Interviewer: The target is a bacterial protein containing an HPt domain. Its sequence is: MASLSSEPRITAPALDRPIDLVHLSRVAFGDRALEREVLGLFMRQSAIQLDRLKGARTAQTFGVAAHTLKGSALGIGAQHVAIIAAEAEALAGQHDTAEAFEVLARLEARVAESHLYISQLLAGGH

The starting design is a 69-residue minibinder: MPEADRELYDFFLEIFRRILRYIRRNGFSEEEKERVAELFELAQPNLKDLFKENPDLKEAFEAIYREFL

Backbone model:
Amino acid sequence: MASLSSEPRITAPALDRPIDLVHLSRVAFGDRALEREVLGLFMRQSAIQLDRLKGARTAQTFGVAAHTLKGSALGIGAQHVAIIAAEAEALAGQHDTAEAFEVLARLEARVAESHLYISQLLAGGH
Amino acid sequence: MPEADRELYDFFLEIFRRILRYIRRNGFSEEEKERVAELFELAQPNLKDLFKENPDLKEAFEAIYREFL
């Protein structure tokens, strides 16, 4: 009798997706060309702000970059990035600590995850 | 001047400009107004410090929103 326990995982990916596709569709009115433009803006912005975070020498520089990344992620539904960027923003006063470096490593992983997912969306169309 | 959130402002501004182009081509509904309002509500707390320091940027941002009304 069947391996039924292996199949239910399809419903979980919607909750764990790097991009909240419902939110993205609301921002872009379901228009694929507009979705593509919005996703491209996020890929560029997130790469810039991640580089700034990695090079930040002050709490202010770190905090601004984390805040900007968080806000842009929220704007398009990049929910995994937004969560970790908020953690980084809270640590701006400790930007030169092991704790901040660990959050930054996790943030870099989530940005890379989102970029891969977006690339798959743009390449696949449907 | 320390424009802490200028890039975030530009990011949202670019999104809103593209939305305006879409609306001008396809029409404007009450549902679309609601979606734009949600994005404005999401954006404003993240731009609070920039707007406090730059009232002219706040006015320009709100003027864009008024075009959706």
């Amino acid at each position: 009798m069947a391996s039924l326990s292996s199949e239910p995982r399809i419903t979980a990916p919607a909750l764990d997706r790097p991009i909240d596709l419902v939110h993205l569709s609301r921002v872009a009115f379901g228009d694929r060309a507009l979705e593509r433009e919005v996703l491209g803006l996020f890929m560029r912005q997130s790469a810039i702000q991640l580089d700034r975070l990695k090079g930040a020498r002050t709490a202010q520089t770190f905090g601004v970059a984390a805040h900007t990344l968080k806000g842009s992620a929220l704007g398009i539904g990049a929910q995994h990035v937004a969560i970790i960027a908020a953690e980084a923003e809270a640590l701006a006063g400790q930007h030169d600590t092991a704790e901040a470096f660990e959050v930054l490593a996790r943030l870099e992983a989530r940005v890379a995850e989102s970029h891969l997912y977006i690339s798959q969306l743009l390449a696949g169309g449907h | 001047m320390p424009e802490a959130d200028r890039e975030l402002y530009d990011f949202f501004l670019e999104i809103f400009r593209r939305i305006l182009r879409y609306i001008r081509r396809n029409g404007f509904s009450e549902e679309e107004k609601e979606r734009v309002a949600e994005l404005f509500e999401l954006a404003q707390p993240n731009l609070k410090d920039l707007f406090k320091e730059n009232p002219d940027l706040k006015e320009a941002f709100e003027a864009i929103y008024r075009e959706f009304l």

What does the site look like?

Designer: It is mostly helical, with a short loop carrying the target's F29, and mixes hydrophobic patches with charged side chains. Two binder helices lie against it. All structures and outcomes here are computed, with each effect judged from a predicted interface and nothing measured in a lab.

Interviewer: Each round mutates the parent sequence, meaning the best binder so far. What happens with I15M?

Designer: I15, in the binder's first helix, rests against the target's V38. The mutation is predicted to be neutral, so the parent sequence stays. Methionine also reaches V38, suggesting that either hydrophobic side chain serves.

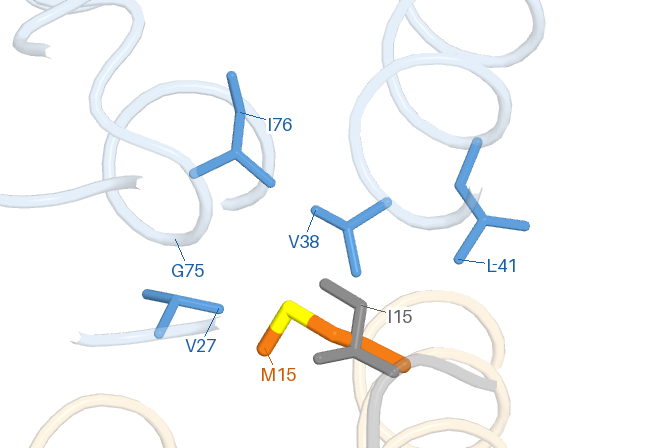
I15M is shown with the old side chain in gray, the new one in orange, and target residues including V38 and L41 in blue. Dashes in these pictures mark polar contacts in a single prediction; the description keeps to bonds found in a majority of the models.

Interviewer: F11, on the same helix, sits among the target's L41, F42, Q45, S72 and I76. What about F11K?

Designer: Predicted binding is much weaker, and the binder can no longer be placed reliably. Lysine probably pays heavily for bringing a charge into a largely hydrophobic pocket.

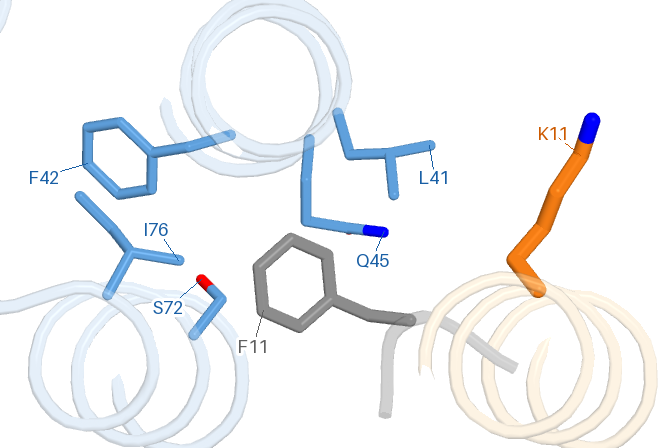
F11K is laid onto the parent's pose, beside target residues L41, F42, Q45, S72 and I76.

Interviewer: The binder's E7 hydrogen-bonds to the target's Q49 and forms a salt bridge with R52. How does E7I fare?

Designer: It is predicted to be deleterious, with no dependable binding arrangement. Isoleucine cannot make those polar bonds, and its branched bulk may fit poorly among polar neighbours.

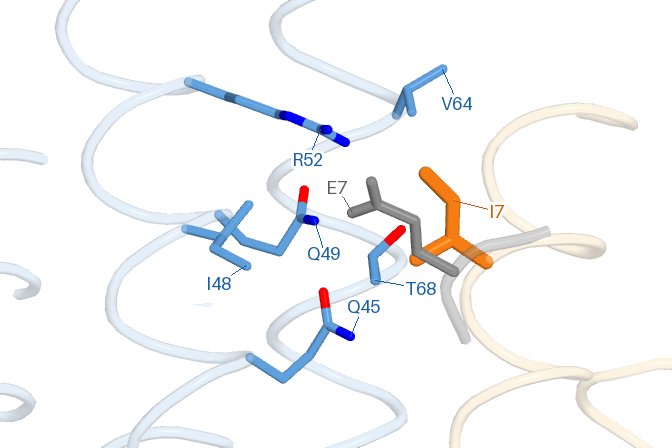
E7I is shown with target residues including Q45, Q49 and R52.

Interviewer: Farther along the first helix, I19 touches the target's F29. What does I19L do?

Designer: The predicted effect is strongly positive, and this becomes the parent sequence. Leucine keeps F29 and also reaches the target's L34. Moving the branch point outward seems to fit this hydrophobic patch better, without adding any atoms.

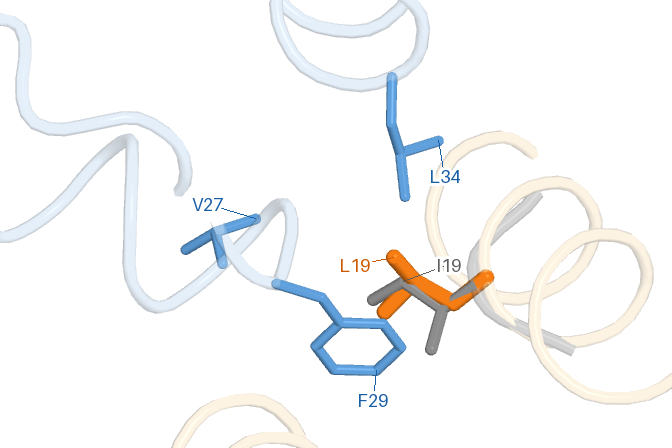
I19L is shown with target residues V27, F29 and L34.

Interviewer: And if that leucine, against F29 and L34, is changed by L19R?

Designer: The variant is expected to be a much weaker binder, and its placement is uncertain. A long, charged side chain probably suits those nonpolar neighbours badly.

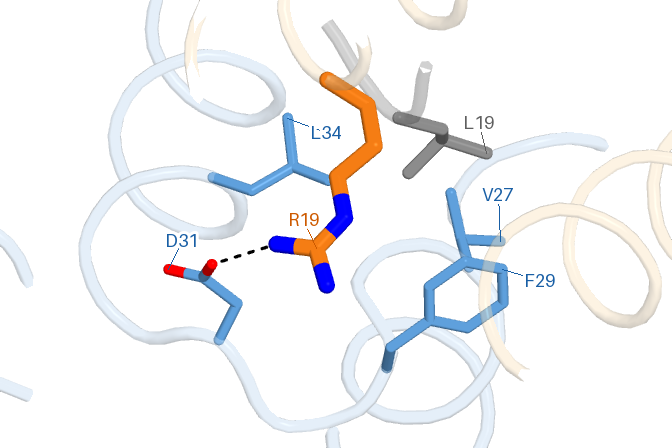
L19R is shown with target residues V27, F29, D31 and L34.

Interviewer: Early in the first helix, L8 lies against the target's T68, G71 and S72. What about L8F?

Designer: It is predicted to be strongly deleterious, leaving no trustworthy pose. Glycine and serine let a side chain approach the target's backbone closely, and a rigid ring may be the wrong shape for that fit.

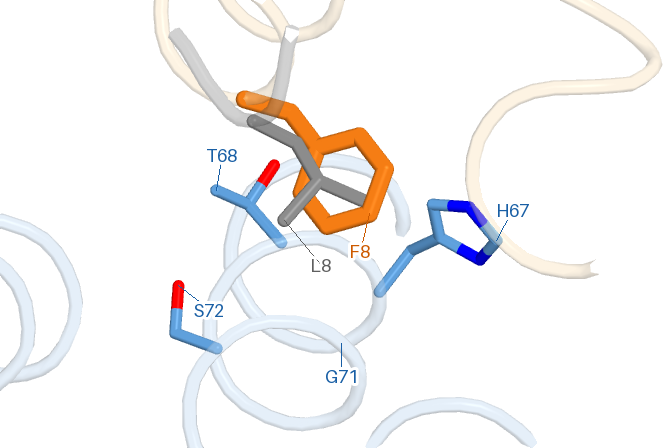
L8F is shown with target residues H67, T68, G71 and S72.

Interviewer: This round pairs F12Y with Y22A in the first helix. F12 touches the target's G75, while Y22 covers its F29, D31 and L34. The result?

Designer: Predicted binding is much weaker, and the new contacts are uncertain. Alanine removes a broad aromatic surface, while tyrosine at position 12 adds a hydroxyl that may be hard to bury. Either or both could be responsible.

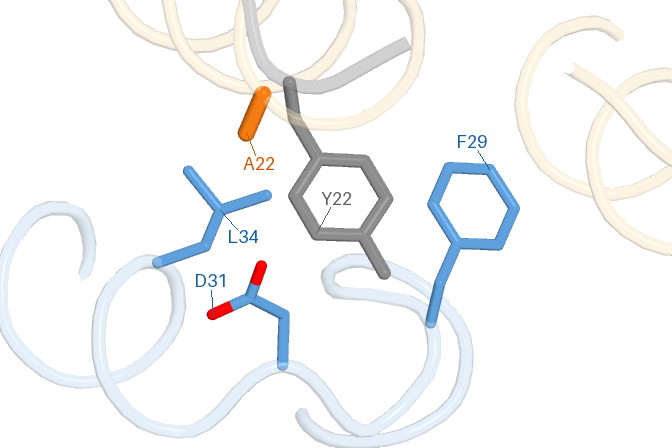
Y22A is shown with target residues F29, D31 and L34.

Interviewer: What about E7M with R21Y? E7 still bonds to the target's Q49 and R52, while R21, on the same binder helix, has no consistent partner.

Designer: The predicted effect is strongly negative. M7 only grazes the target, and Y21 finds no lasting contact. The binder's D5 gains a hydrogen bond to the target's H67, but the binder's L8, F11 and I15 lose contact with S72, F42 and V38, respectively. The helix may be seated differently, though neither mutation can be singled out.

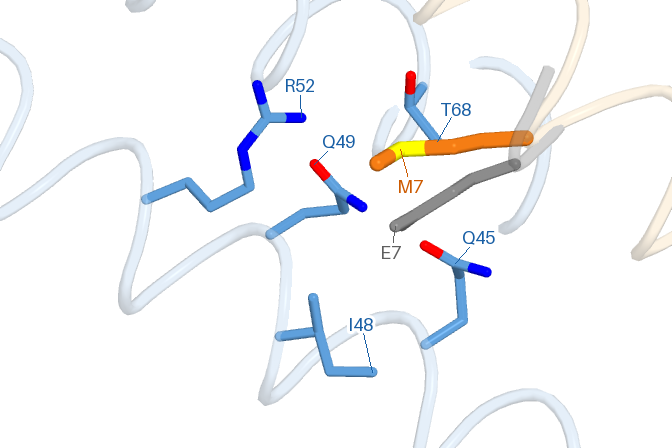
E7M is shown with target residues including Q45, Q49, R52 and T68.

Interviewer: Midway along the first helix, E14 leans on the target's L41. How does E14Y turn out?

Designer: It is expected to be a much weaker binder, with no reliable placement. Tyrosine might seem a natural partner for leucine, so that contact does not explain the result.

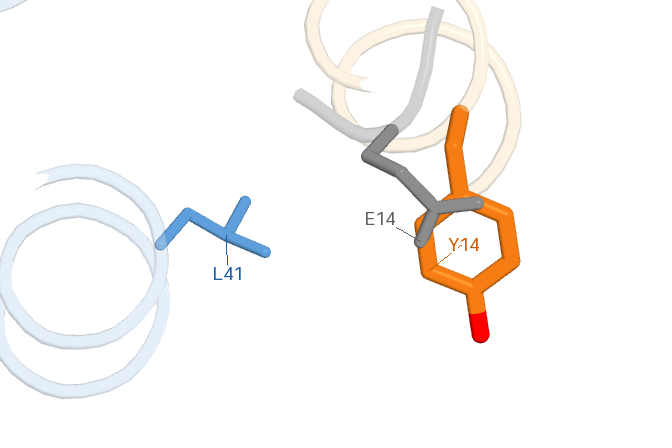
E14Y is laid onto the parent's pose, beside target residue L41.

Interviewer: Back at the binder's L8, over the target's T68, G71 and S72, what does L8A do?

Designer: It is predicted to be strongly deleterious, and the pose is unresolved. Alanine probably leaves a gap. Taken with L8F, this suggests a narrow preference for leucine's size and shape.

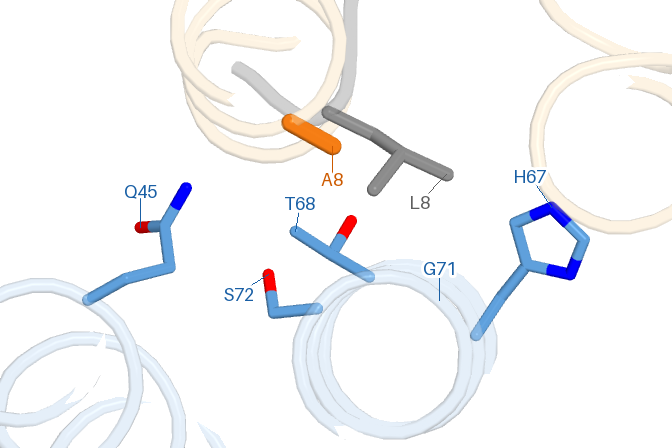
L8A is shown with target residues including T68, G71 and S72.

Interviewer: P2, in the binder's opening loop, touches the target's V64. And P2N?

Designer: Predicted binding is weaker. Asparagine still touches V64, so the contacts offer no explanation. Proline's rigidity may help organise the loop.

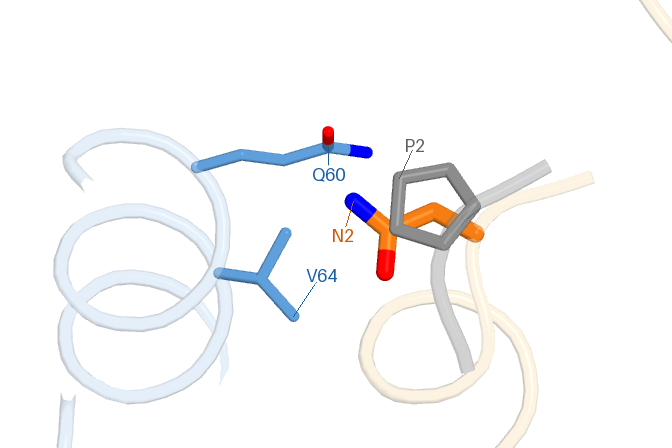
P2N is shown with target residues Q60 and V64.

Interviewer: What about E14V, again replacing the glutamate beside the target's L41?

Designer: The predicted effect is strongly negative, with no credible pose to inspect. Since valine and tyrosine fare alike, glutamate's charge or its compatibility with a helix may matter more than its contact with L41.

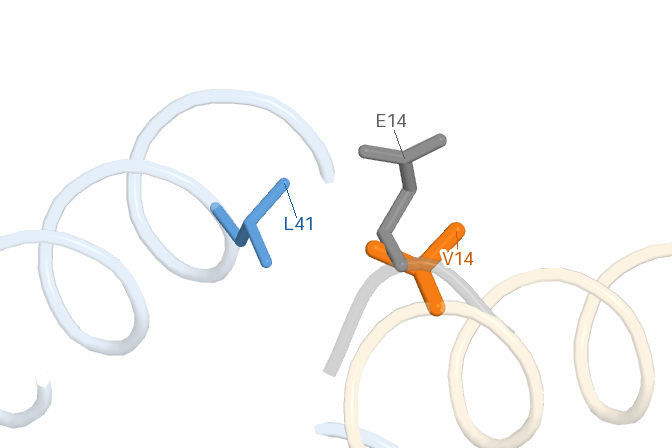
E14V is shown with target residue L41.

Interviewer: Now A4G with E38D. A4, in the opening loop, touches the target's V64 and makes a backbone hydrogen bond to T68. E38, in the second helix, forms a salt bridge with the target's R26. What follows?

Designer: The pair is predicted to be deleterious. G4 keeps the hydrogen bond but loses V64, while D38 keeps the salt bridge. Lost packing, a looser loop or aspartate's lower helix propensity could each contribute.

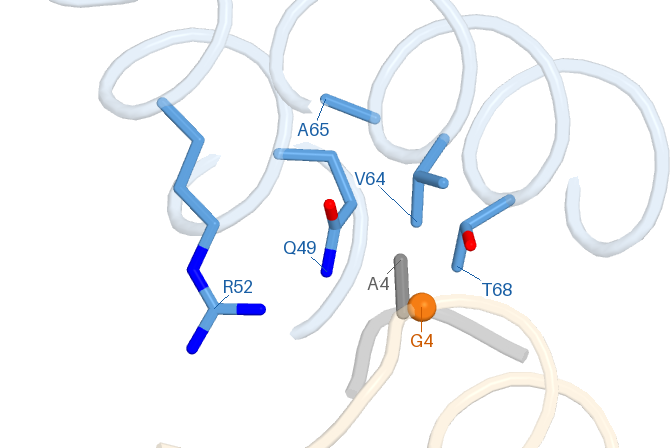
A4G is shown with target residues including V64 and T68.

Interviewer: And E38Q alone, changing that partner of the target's R26?

Designer: Predicted binding is much weaker, and the binder's position becomes doubtful. Glutamine keeps roughly the shape without the charge. Losing the salt bridge may matter in this parent sequence, but that does not establish a general requirement.

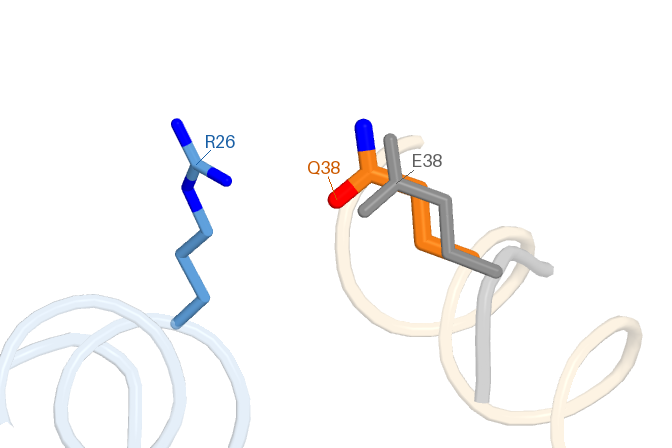
E38Q is shown with target residue R26.

Interviewer: N46, also in the second helix, has a backbone hydrogen bond with the target's H67. What does N46E do?

Designer: It is predicted to be beneficial and joins I19L in the parent sequence. E46 keeps that bond, rests against H67 and forms a salt bridge with the target's K70, which plausibly explains the gain. Meanwhile, the binder's D5 takes over from A4 in contacting the target's V64 and T68.

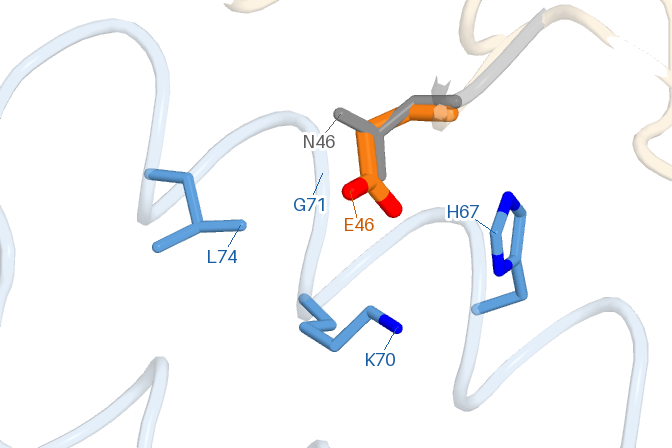
N46E is shown with target residues H67, K70, G71 and L74.

Interviewer: The binder's Y22 still covers the target's F29, D31 and L34. How does Y22K fare?

Designer: It is expected to be a much weaker binder. Lysine forms a salt bridge with D31 but gives up F29 and L34, so the charge pair apparently cannot replace the ring's packing. In the binder's loop, A4 regains its earlier contacts and D5 loses its bond to T68.

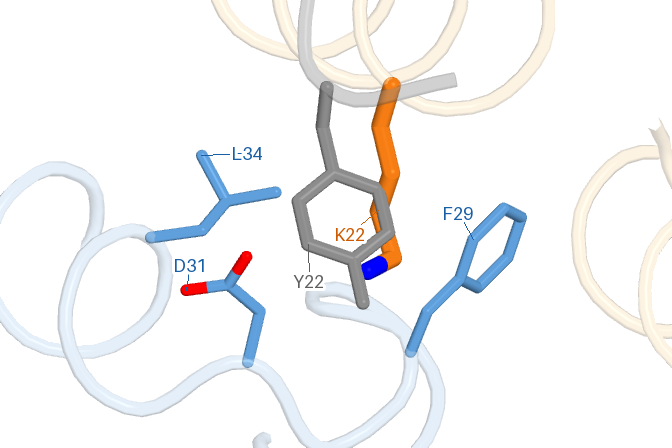
Y22K is shown with target residues F29, D31 and L34.

Interviewer: What about D5P with E38R? The binder's D5 pairs with the target's R52, touches V64 and hydrogen-bonds to T68, while E38 pairs with the target's R26.

Designer: Together they are predicted to be neutral, and neither is kept. P5 lies against the target's H67, and R38 has no persistent contact. That is surprising after E38Q, and the contacts do not explain it. Proline might compensate, or this parent sequence might depend less on the R26 bridge.

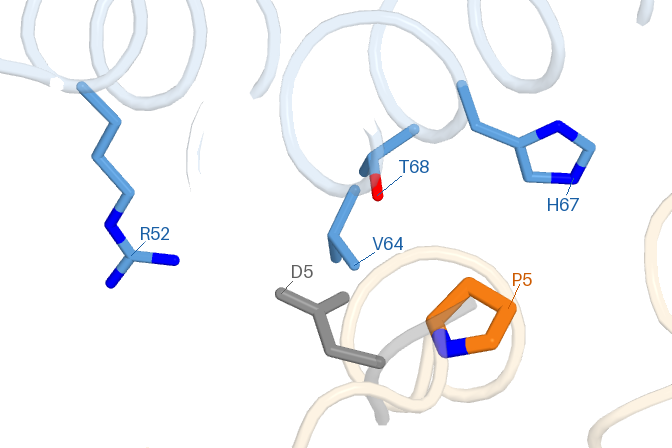
D5P is shown with target residues R52, V64, H67 and T68.

Interviewer: And E7A with F28I? The binder's E7 now hydrogen-bonds to the target's Q45, and F28, in a binder loop, just brushes the target's F29.

Designer: The predicted effect is positive, and both enter the parent sequence. A7 only skims the target's Q45, Q49 and T68, I28 makes no sustained contact, and the binder's D5 loses its bond to T68. These contacts do not account for the gain, and neither mutation earns the credit alone. Position 7 may simply accept a small side chain more readily than a bulky hydrophobic one.

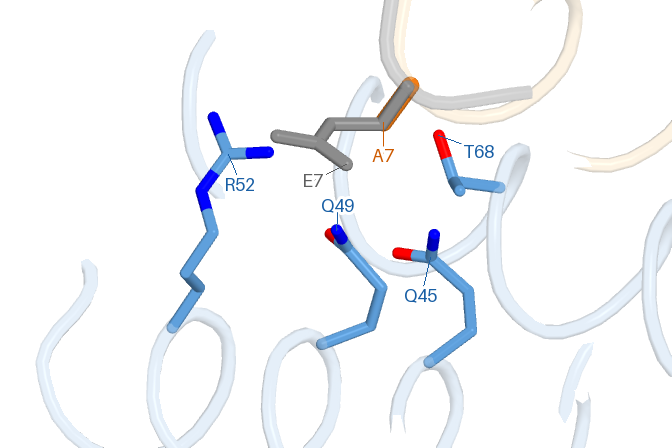
E7A is shown with target residues Q45, Q49, R52 and T68.

Interviewer: Which design is best overall?

Designer: The one carrying E7A, I19L, F28I and N46E, whose predicted binding is much stronger than the starting design's. Its sequence is: MPEADRALYDFFLEIFRRLLRYIRRNGISEEEKERVAELFELAQPELKDLFKENPDLKEAFEAIYREFL

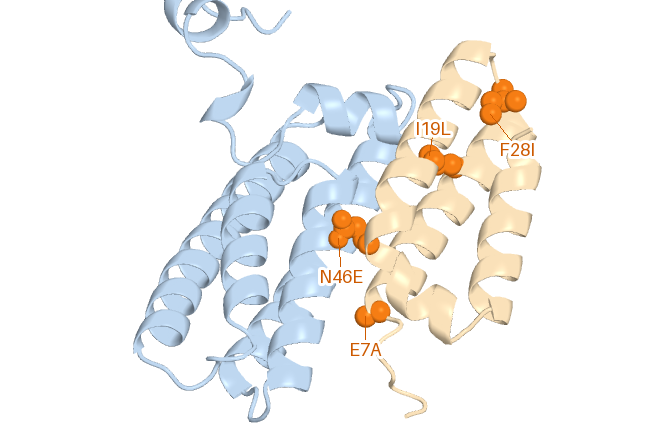
The final complex is shown with the target in pale blue, the binder in pale orange, and side chains that differ from the start as orange spheres.

Interviewer: So what does this target want from a binder?

Designer: The predictions favor a closely fitted hydrophobic face on the first helix: leucine at 8 over the target's G71, phenylalanine at 11 in the pocket by its F42, and leucine at 19 with tyrosine at 22 against its F29 and L34. Position 15 accepts isoleucine or methionine.

Around that face, they favor proline at 2, glutamate at 14, and glutamate at 46 to meet the target's K70. Glutamate at 38, opposite the target's R26, is the safer choice, though the evidence is mixed. They argue against positive charges at 11, 19 and 22, a much smaller or bulkier residue at 8, and probably large hydrophobic side chains at 7.